The target was a haloacid dehalogenase from Micrococcales.

Target sequence: MPSRSGRRRTRSPPPPGTVACPTRSACSPGAADVHLLLDLDNTLVDRERAFARWAEGLVAQVGGGPADLAWLLSADADGLTPRRELATRIAERLLPRAAPDHLEQRLLMEHVEHVTCDPTVLAHLRRLRGQGARLTVLTNGTGPQQRAKLERTGLAVLLDAVVISEEVGASKPDPAIFAAALAQAPSDPDTWMIGDHPEADIRGGAAAGLRTGWVSRGRPWPYAEPPTLQAPTLGALLDLLPPSGHSPAR

Starting nanobody, numbered sequentially along the chain: QVQLQESGGGLVQPGGSLRLSCAASGFTFSLYAMSWVRQAPGEGREWVSYISYDGTRTYYADSVKGRFTIARDNVKNTLYLLMDSLKSDDTAVYYCARMSSDGDHYLSVEAVDVWGQGTQVTVSS

Modelled complex:
């Protein structure tokens, strides 16, 4: 598993091919000071597909068929099934001689090799950053897993801060992790929580007083209180946000 | 086989110091957050301190803050607890604990998934 190099600084460098901003005051263009708290899994990166690719490999390795793959994808439940519980179930069904602790360690890290970020999402983030938006990842997970995803996808260099539940000692929707993320901004900006999980991201963000953007991924909203905005994809959701600092002239 | 083996306990006078060590084996140590937990005679287990997988984040129970220091060496797969200014209230069995990767509430005994055998610390005059 890739180790963290310790090269990360408090602020991300600008993307290739753009002019670096030497001070924050000089790059803050307008009236709106926007801070985006962005979920990682199934928001910035396609964890669902990454896990499916890993699961296909595992099922093929054990000589399993389509029913085993469908079962495994369902049992993972978009990563919500505790990894030790899933490891036990995998051992029982597919790998009766495997130690569950070994499978748990595989489940924590191996799908990261399949994680990608859509280049159009990267382009959106570069644009928003150039417009003066502050970008913070706010994610539930372990430090090694989530930081490996950020490094592999090139997201780390676009972010002003990374807030991970294991590192904070609290998970979304707990108010404590939102407070930690809000402390990353130097002022009281217009702050959004954007993510795919209705409870952890959206209800958690709303309870913290934030505006909310739900990435539906084609699912219906399950609660009475709607998010501030919703869209099927992150790109579409980002297009619904007002431009940082300006109303569009066109 | 996952194992956590504590050492360094013993008898110490109030105001004294001890260093506890915990040797980890059978798993990739650098993937897991770790804690120290203690159990005083006749009491339940009390979470004492927590350290993130890479050692960059540490947390302490209020009862030990400023007196105890948690550290880890990911090359030697070893967890440490440096205990200074010890009091009679610190008398307990101290456990090295591997924290679950799936847990909420990382700063609690409920999040422990592997326990060490424990080492006795006795603070008495």
């Amino acid at each position: 598993m890739p180790s963290r190099s310790g090269r990360r600084r408090t602020r991300s460098p600008p993307p290739p091919g753009t002019v670096a901003c030497p001070t924050r005051s000089a790059c803050s263009p307008g009236a709106a000071d926007v801070h985006l708290l962005l979920d990682l899994d199934n928001t910035l990166v396609d964890r669902e597909r990454a896990f499916a690719r890993w699961a296909e490999g595992l099922v093929a390795q054990v000589g399993g068929g389509p029913a085993d793959l469908a079962w495994l994808l369902s049992a993972d439940a978009d990563g919500l099934t505790p990894r030790r519980e899933l490891a036990t179930r995998i051992a029982e069904r597919l790998l009766p001689r495997a130690a569950p602790d070994h499978l748990e360690q595989r489940l924590l890290m191996e799908h990261v090799e399949h994680v990608t970020c859509d280049p159009t999402v990267l382009a959106h983030l570069r644009r928003l950053r150039g417009q003066g938006a502050r970008l913070t990842v706010l994610t539930n997970g372990t430090g090694p897993q989530q930081r490996a995803k950020l490094e592999r996808t090139g997201l780390a260099v676009l972010l002003d801060a990374v807030v991970i539940s294991e590192e904070v000692g609290a998970s979304k929707p707990d108010p404590a992790i939102f407070a930690a993320a809000l402390a990353q901004a130097p002022s009281d900006p217009d702050t959004w929580m954007i993510g795919d999980h209705p409870e952890a991201d959206i209800r958690g963000g709303a309870a913290a007083g934030l505006r909310t953007g739900w990435v539906s991924r084609g699912r219906p909203w399950p609660y009475a209180e709607p998010p501030t905005l919703q869209a099927p994809t992150l790109g579409a959701l980002l297009d619904l946000l007002p431009p940082s600092g300006h109303s569009p002239a066109r | 086989q996952v194992q956590l083996q504590e050492s360094g306990g013993g008898l110490v006078q109030p105001g004294g110091s001890l260093r506890l060590s915990c040797a980890a084996s059978g798993f990739t140590f650098s993937l897991y957050a770790m804690s120290w937990v203690r159990q005083a005679p006749g009491e339940g287990r009390e979470w004492v301190s927590y350290i993130s997988y890479d050692g960059t984040r540490t947390y302490y129970a209020d009862s030990v803050k400023g007196r105890f220091t948690i550290a880890r060496d990911n090359v030697k797969n070893t967890l440490y607890l440096l205990m200074d200014s010890l009091k009679s209230d610190d008398t307990a069995v101290y456990y090295c604990a591997r924290m679950s990767s799936d847990g909420d509430h990382y700063l609690s005994v409920e999040a422990v998934d592997v326990w060490g055998q424990g080492t006795q610390v006795t603070v008495s005059s």

All structures and outcomes described here were computed from models of the interface, not measured.

The first candidate changed Asp104 to Lys in the binder's CDR3 and was a poorer predicted binder than the starting design. The aspartate had only grazed target Ser171, yet with the charge reversed the nanobody could not be placed reliably. So faint a contact did not explain the loss.

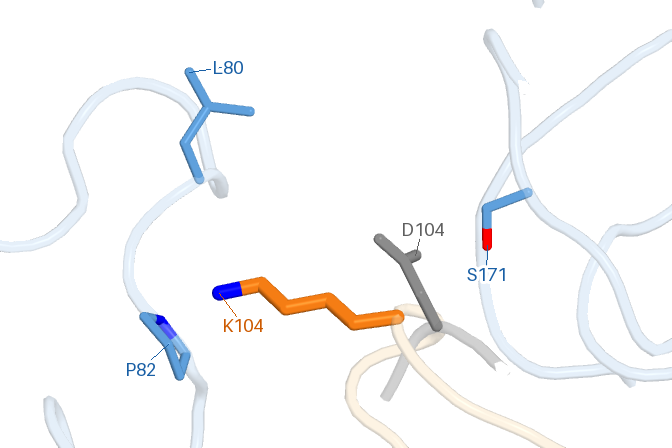
Asp104 to Lys, overlaid on the earlier pose near target Pro82 and Ser171, with the old side chain gray, the new one orange and target residues blue. Each close-up shows one of several predicted models, with close polar atoms joined by dashes; some don't hold up in repeat predictions, and the text doesn't count them.

The next candidate combined Tyr32 to Gln in CDR1 with Tyr53 to Ile and Arg57 to Leu in CDR2, and predicted affinity decreased. Tyr32 had rested against target Gln105, Tyr53 had covered target Gly143 and Pro144, and Arg57 had formed a salt bridge with target Glu167. No dependable binding mode remained, and no single swap could be blamed.

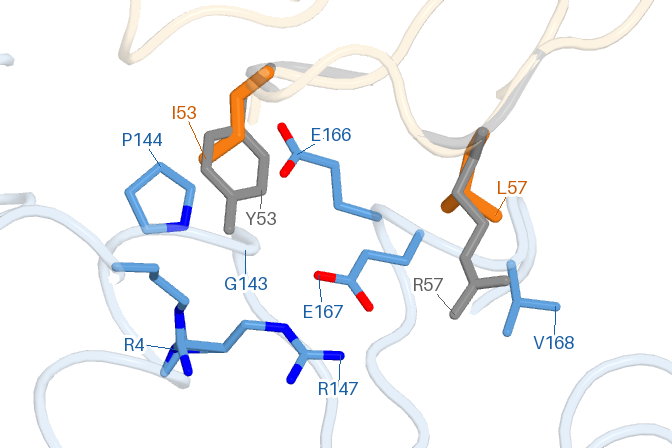
Tyr53 to Ile and Arg57 to Leu, overlaid on the earlier pose near target Gly143, Pro144 and Glu167.

Swapping Tyr106 to Leu in CDR3 was inferior by the score. The tyrosine had lain across target Ser165, Glu166 and Gly169, a stretch that a smaller, branched side chain probably covered less well. The modelled complex became uncertain, and the starting design remained the current lead.

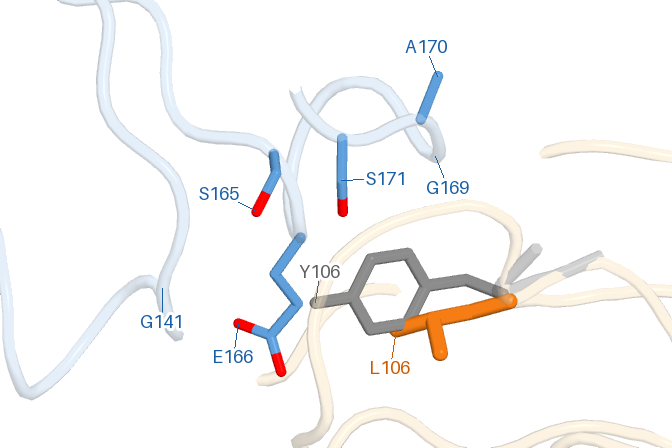
Tyr106 to Leu, overlaid on the earlier pose beside target Ser165, Glu166 and Gly169.

With Tyr32 to Arg in CDR1, predicted affinity increased. Contact with target Gln105 gave way to a salt bridge with target Glu104, and the nanobody shifted position. That glutamate had been close to the binder's acidic Asp102 and Asp113, so a positive charge may have eased local repulsion. This candidate became the current lead.

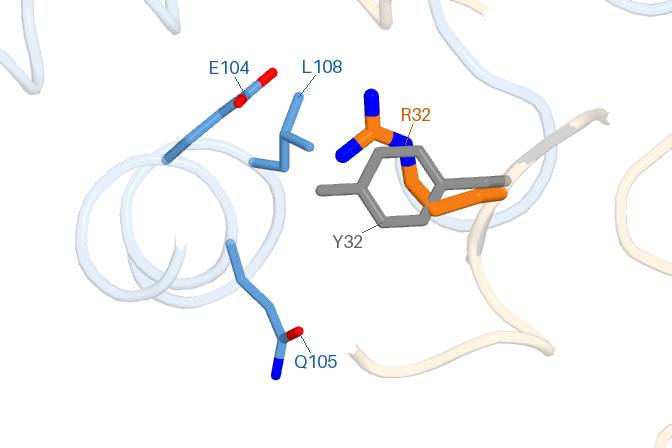
Tyr32 to Arg beside target Glu104, Gln105 and Leu108.

Tyr53 to Val in CDR2, with Ser101 to Met and Tyr106 to Thr in CDR3, gave a much poorer predicted binder. Ser101 had hydrogen-bonded to target Glu104 and touched target Leu108, while Tyr106 in the current lead had a hydrogen bond to target Ser165. Losing these groups along with the Tyr53 ring plausibly weakened several patches at once, and no convincing complex emerged.

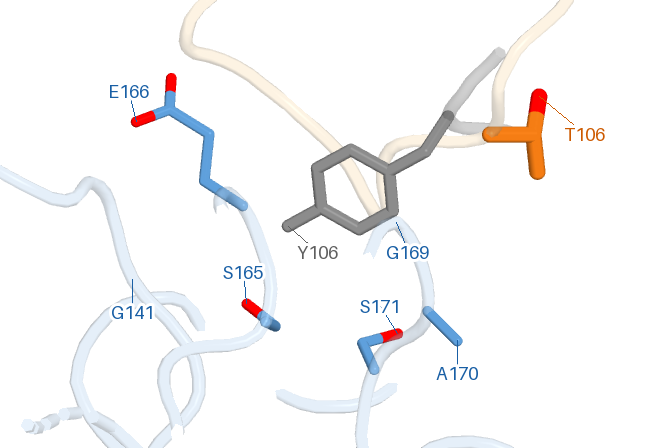
Tyr106 to Thr, overlaid on the earlier pose near target Ser165, Glu166, Gly169 and Ala170.

Leu107 to Phe in CDR3 gave a much better predicted binder. Leucine had reached only target Gly169, whereas phenylalanine lay against Val168 as well. Glycine leaves the backbone exposed, which probably suited a flat ring. The nanobody shifted, and its Tyr106 gained a hydrogen bond to target Ser171, although its Leu31 lost contact with target Gln105 and its Tyr59 with target Val168. Phe107 joined Arg32 in the current lead.

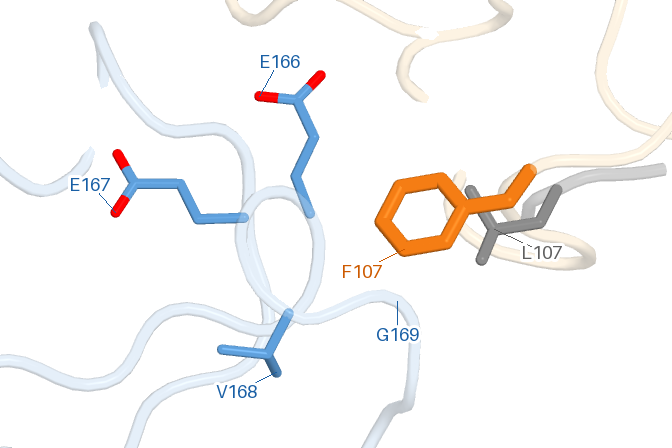
Leu107 to Phe beside target Val168 and Gly169.

When Leu31 to Phe in CDR1 was combined with Gly103 to Met and Asp113 to Tyr in CDR3, predicted affinity decreased sharply. Leu31 had leaned on target Pro144, Gly103 had brushed target Ser171, and Asp113 had formed a salt bridge with target Arg84. Losing that ion pair or the glycine's flexibility might have been responsible, but the new placement was too uncertain to tell.

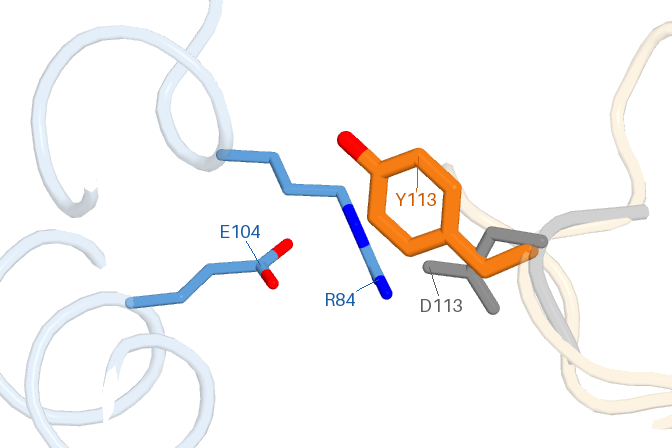
Asp113 to Tyr, overlaid on the earlier pose near target Arg84 and Glu104.

A candidate carrying Thr28 to Val and Ala33 to Thr in CDR1, plus Tyr106 to Trp in CDR3, was inferior by the score. Position 28 stayed in marginal contact with target Gln105, and Thr33 gained a hydrogen bond to target Glu166. Trp106 kept much of the tyrosine's footprint but lost target Ala170 and the hydrogen bond to target Ser171. Those losses may have outweighed the new bond.

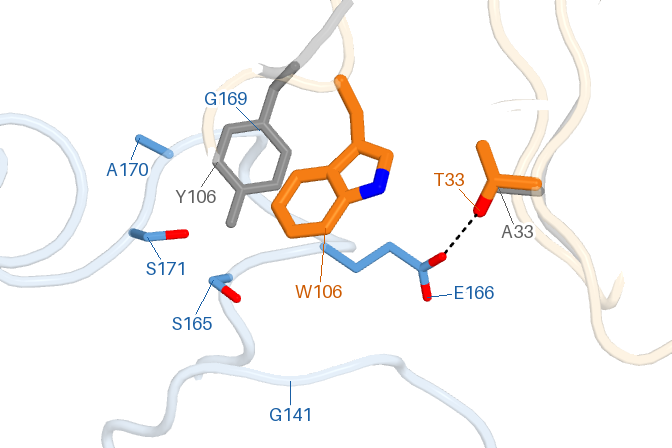
Tyr106 to Trp and Ala33 to Thr near target Glu166, Ala170 and Ser171.

Another, carrying Tyr59 to Phe in CDR2 with Ser101 to Pro and Asp104 to Lys in CDR3, was superior by the score. Phe59 gave up a hydrogen bond to the backbone of target Glu167. Pro101 traded the serine's hydrogen bond for close contact with target Glu104 and still touched target Leu108, while Lys104 just reached target Pro82, where the aspartate had had no lasting partner. The binder's Asp102 also no longer sat near the like charge of target Glu104.

A stiffer loop or reduced repulsion could have helped, but the credit could not be divided. All three swaps entered the current lead, including Lys104, which had been unfavorable alone in the starting design.

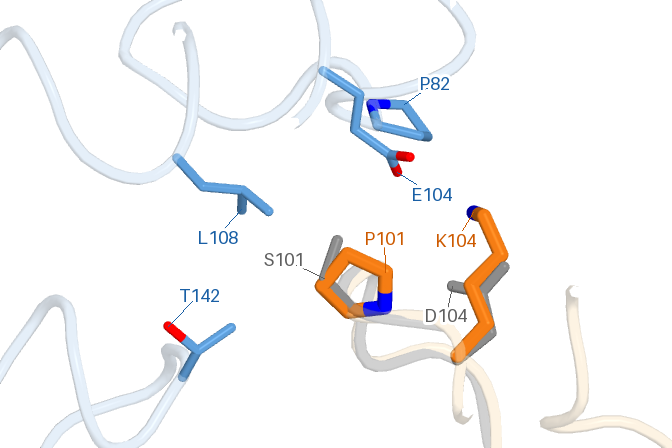
Ser101 to Pro and Asp104 to Lys near target Pro82, Glu104 and Leu108.

Ser52 to Asn and Arg57 to Lys in CDR2, together with Tyr106 to Leu, decreased predicted affinity greatly. Asn52 picked up only a glancing contact with target Glu167, and Lys57 still touched that residue but lacked the arginine's hydrogen bond to its backbone. Leu106 lost the hydrogen bonds to target Ser165 and Ser171, and Pro101 slipped off target Glu104. The missing polar contacts were a likely cause.

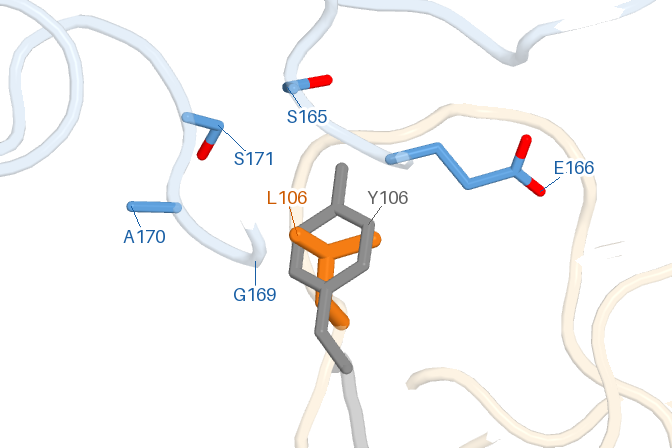
Tyr106 to Leu beside target Ser165, Glu166 and Ser171.

The single swap Ala33 to Leu in CDR1 was far inferior by the score. Alanine had scarcely met target Glu166, whereas leucine pressed against it. Elsewhere, Arg57 stopped resting on target Glu167 and Tyr106 lost its hydrogen bond to target Ser171. Arg32 regained its salt bridge to target Glu104, which had lapsed in the current lead, but this did not compensate. Nonpolar bulk beside a carboxylate seemed to disturb the surrounding fit.

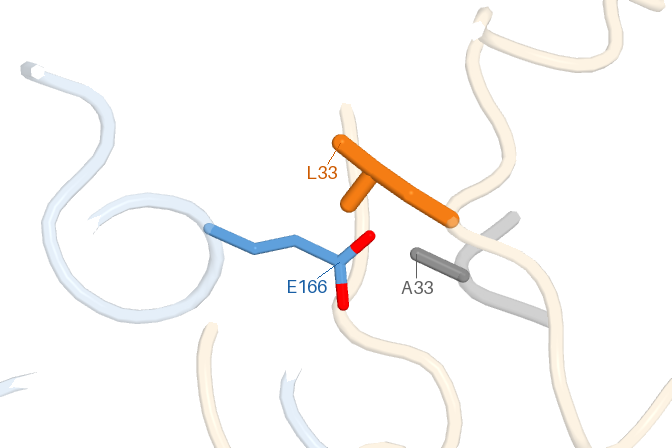
Ala33 to Leu next to target Glu166.

Changing Phe107 to Leu restored the original CDR3 residue and produced a much poorer predicted binder. Without the ring against target Val168 and Gly169, the nanobody had no well-defined placement. This reversal supported the importance of Phe107 even after the intervening swaps.

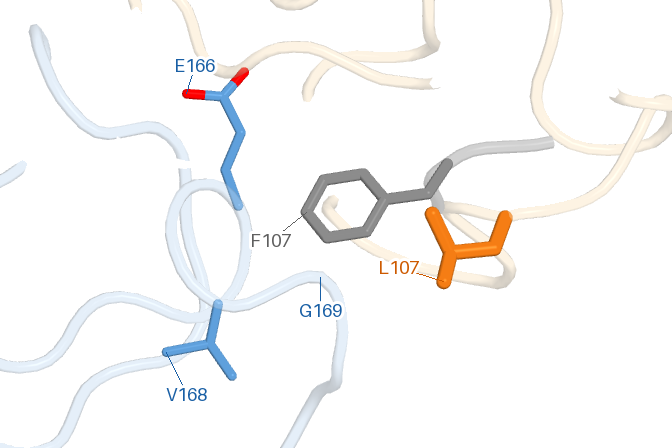
Phe107 to Leu beside target Glu166, Val168 and Gly169.

With Leu31 to Met, Tyr53 to Trp and Pro101 to Glu, one in each CDR, predicted affinity decreased steeply. Leu31 and Tyr53 had both met target Pro144, and Pro101 had sat against target Glu104 and Leu108. A glutamate there may have been repelled by the target's acid, but without a trustworthy model the three effects could not be separated.

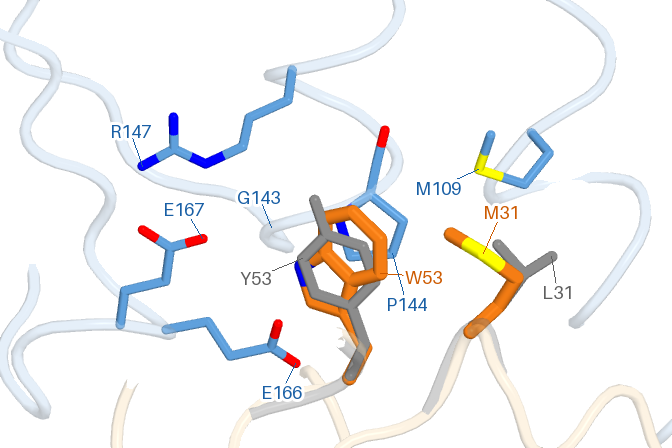
Tyr53 to Trp and Leu31 to Met, overlaid on the earlier pose near target Met109, Gly143 and Pro144.

Tyr106 to Gln on its own was far inferior by the score. Glutamine still touched target Glu166 and Gly169 but lost Ser165, Ala170 and Ser171. Polarity alone was apparently insufficient: the rigid ring probably both covered the surface and held its hydroxyl within reach of the serines.

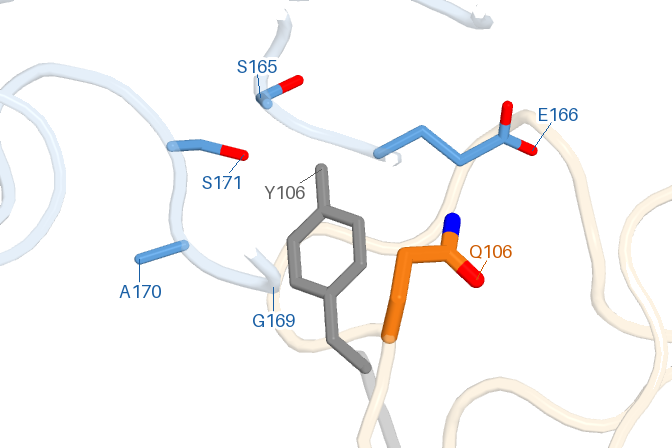
Tyr106 to Gln beside target Ser165, Glu166, Gly169 and Ser171.

Combining Phe27 to Tyr in CDR1 with Arg98 to Leu and Pro101 to Gly in CDR3 yielded a much poorer predicted binder. Phe27 had only skimmed target Asp101 and Gln105, whereas Arg98 had formed a salt bridge with that aspartate. Removing the charge while loosening the loop beside target Glu104 and Leu108 could explain why the modelled complex became unreliable.

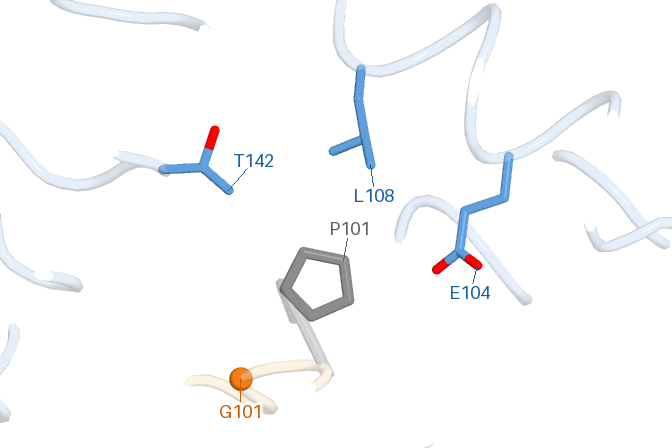
Pro101 to Gly, overlaid on the earlier pose near target Glu104 and Leu108.

When Tyr106 to Trp was tried alone, predicted affinity decreased. Tryptophan covered target Ser165, Glu166, Gly169 and Ala170 as tyrosine had, but made neither serine hydrogen bond. Arg32 again paired with target Glu104, while the binder's Asp102 touched target Arg83 and moved back near that glutamate. The penalty was milder than with glutamine, suggesting that an aromatic surface supplied part of what this site needed.

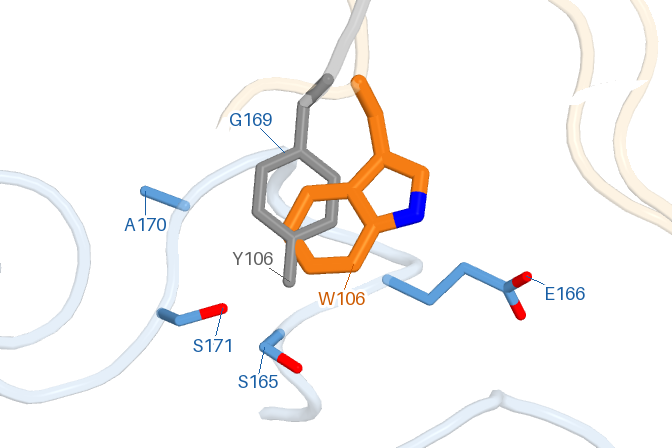
Tyr106 to Trp beside target Ser165, Ala170 and Ser171.

Swapping Tyr53 to Gln in CDR2 made the nanobody a far poorer predicted binder. The ring had lain over target Gly143 and Pro144, and no credible placement was found without it. Aromatic faces often stack well on proline and exposed backbone, which a flexible amide probably could not imitate.

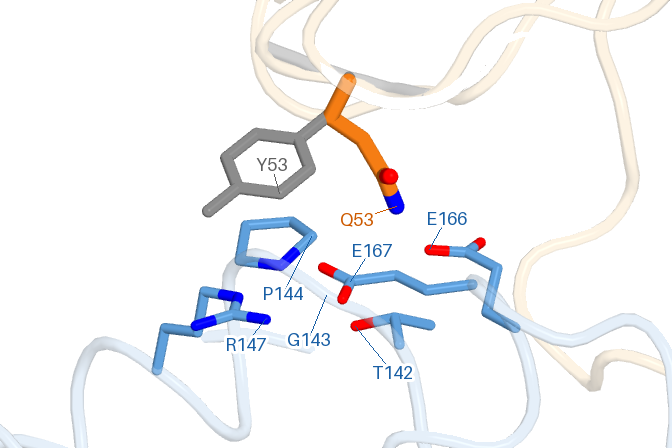
Tyr53 to Gln, overlaid on the earlier pose near target Gly143 and Pro144.

The best design overall therefore carried Tyr32 to Arg, Tyr59 to Phe, Ser101 to Pro, Asp104 to Lys and Leu107 to Phe. It was a much better predicted binder than the starting nanobody, with a confidently modelled interface.

Final sequence: QVQLQESGGGLVQPGGSLRLSCAASGFTFSLRAMSWVRQAPGEGREWVSYISYDGTRTFYADSVKGRFTIARDNVKNTLYLLMDSLKSDDTAVYYCARMSPDGKHYFSVEAVDVWGQGTQVTVSS

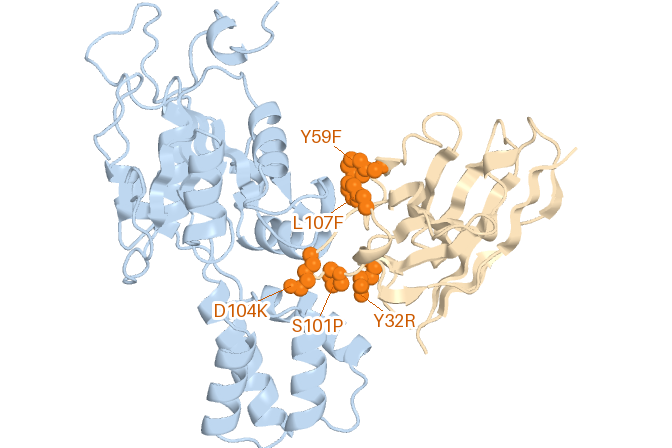
The whole final complex, with the target pale blue, the binder pale orange and side chains that differ from the start as orange spheres.

Against this target, the predictions favored aromatic side chains at three binder positions: Tyr53 over target Gly143 and Pro144, Phe107 against target Val168 and Gly169, and Tyr106 hydrogen-bonded to target Ser165 and Ser171. Around them, the binder's Tyr50 and Arg57 bonded to the backbone of target Glu166 and Glu167, and its Arg98 paired with target Asp101, although none of these was tested alone.

Near target Glu104 and Leu108, the predictions favored arginine at binder position 32, even though its salt bridge did not persist, and proline at position 101, though only as part of a combined change. They preferred a small alanine to leucine at position 33. The changes to avoid were adding such bulk beside target Glu166, removing the rings at binder positions 53 and 107, and replacing Tyr106, even with a larger aromatic residue.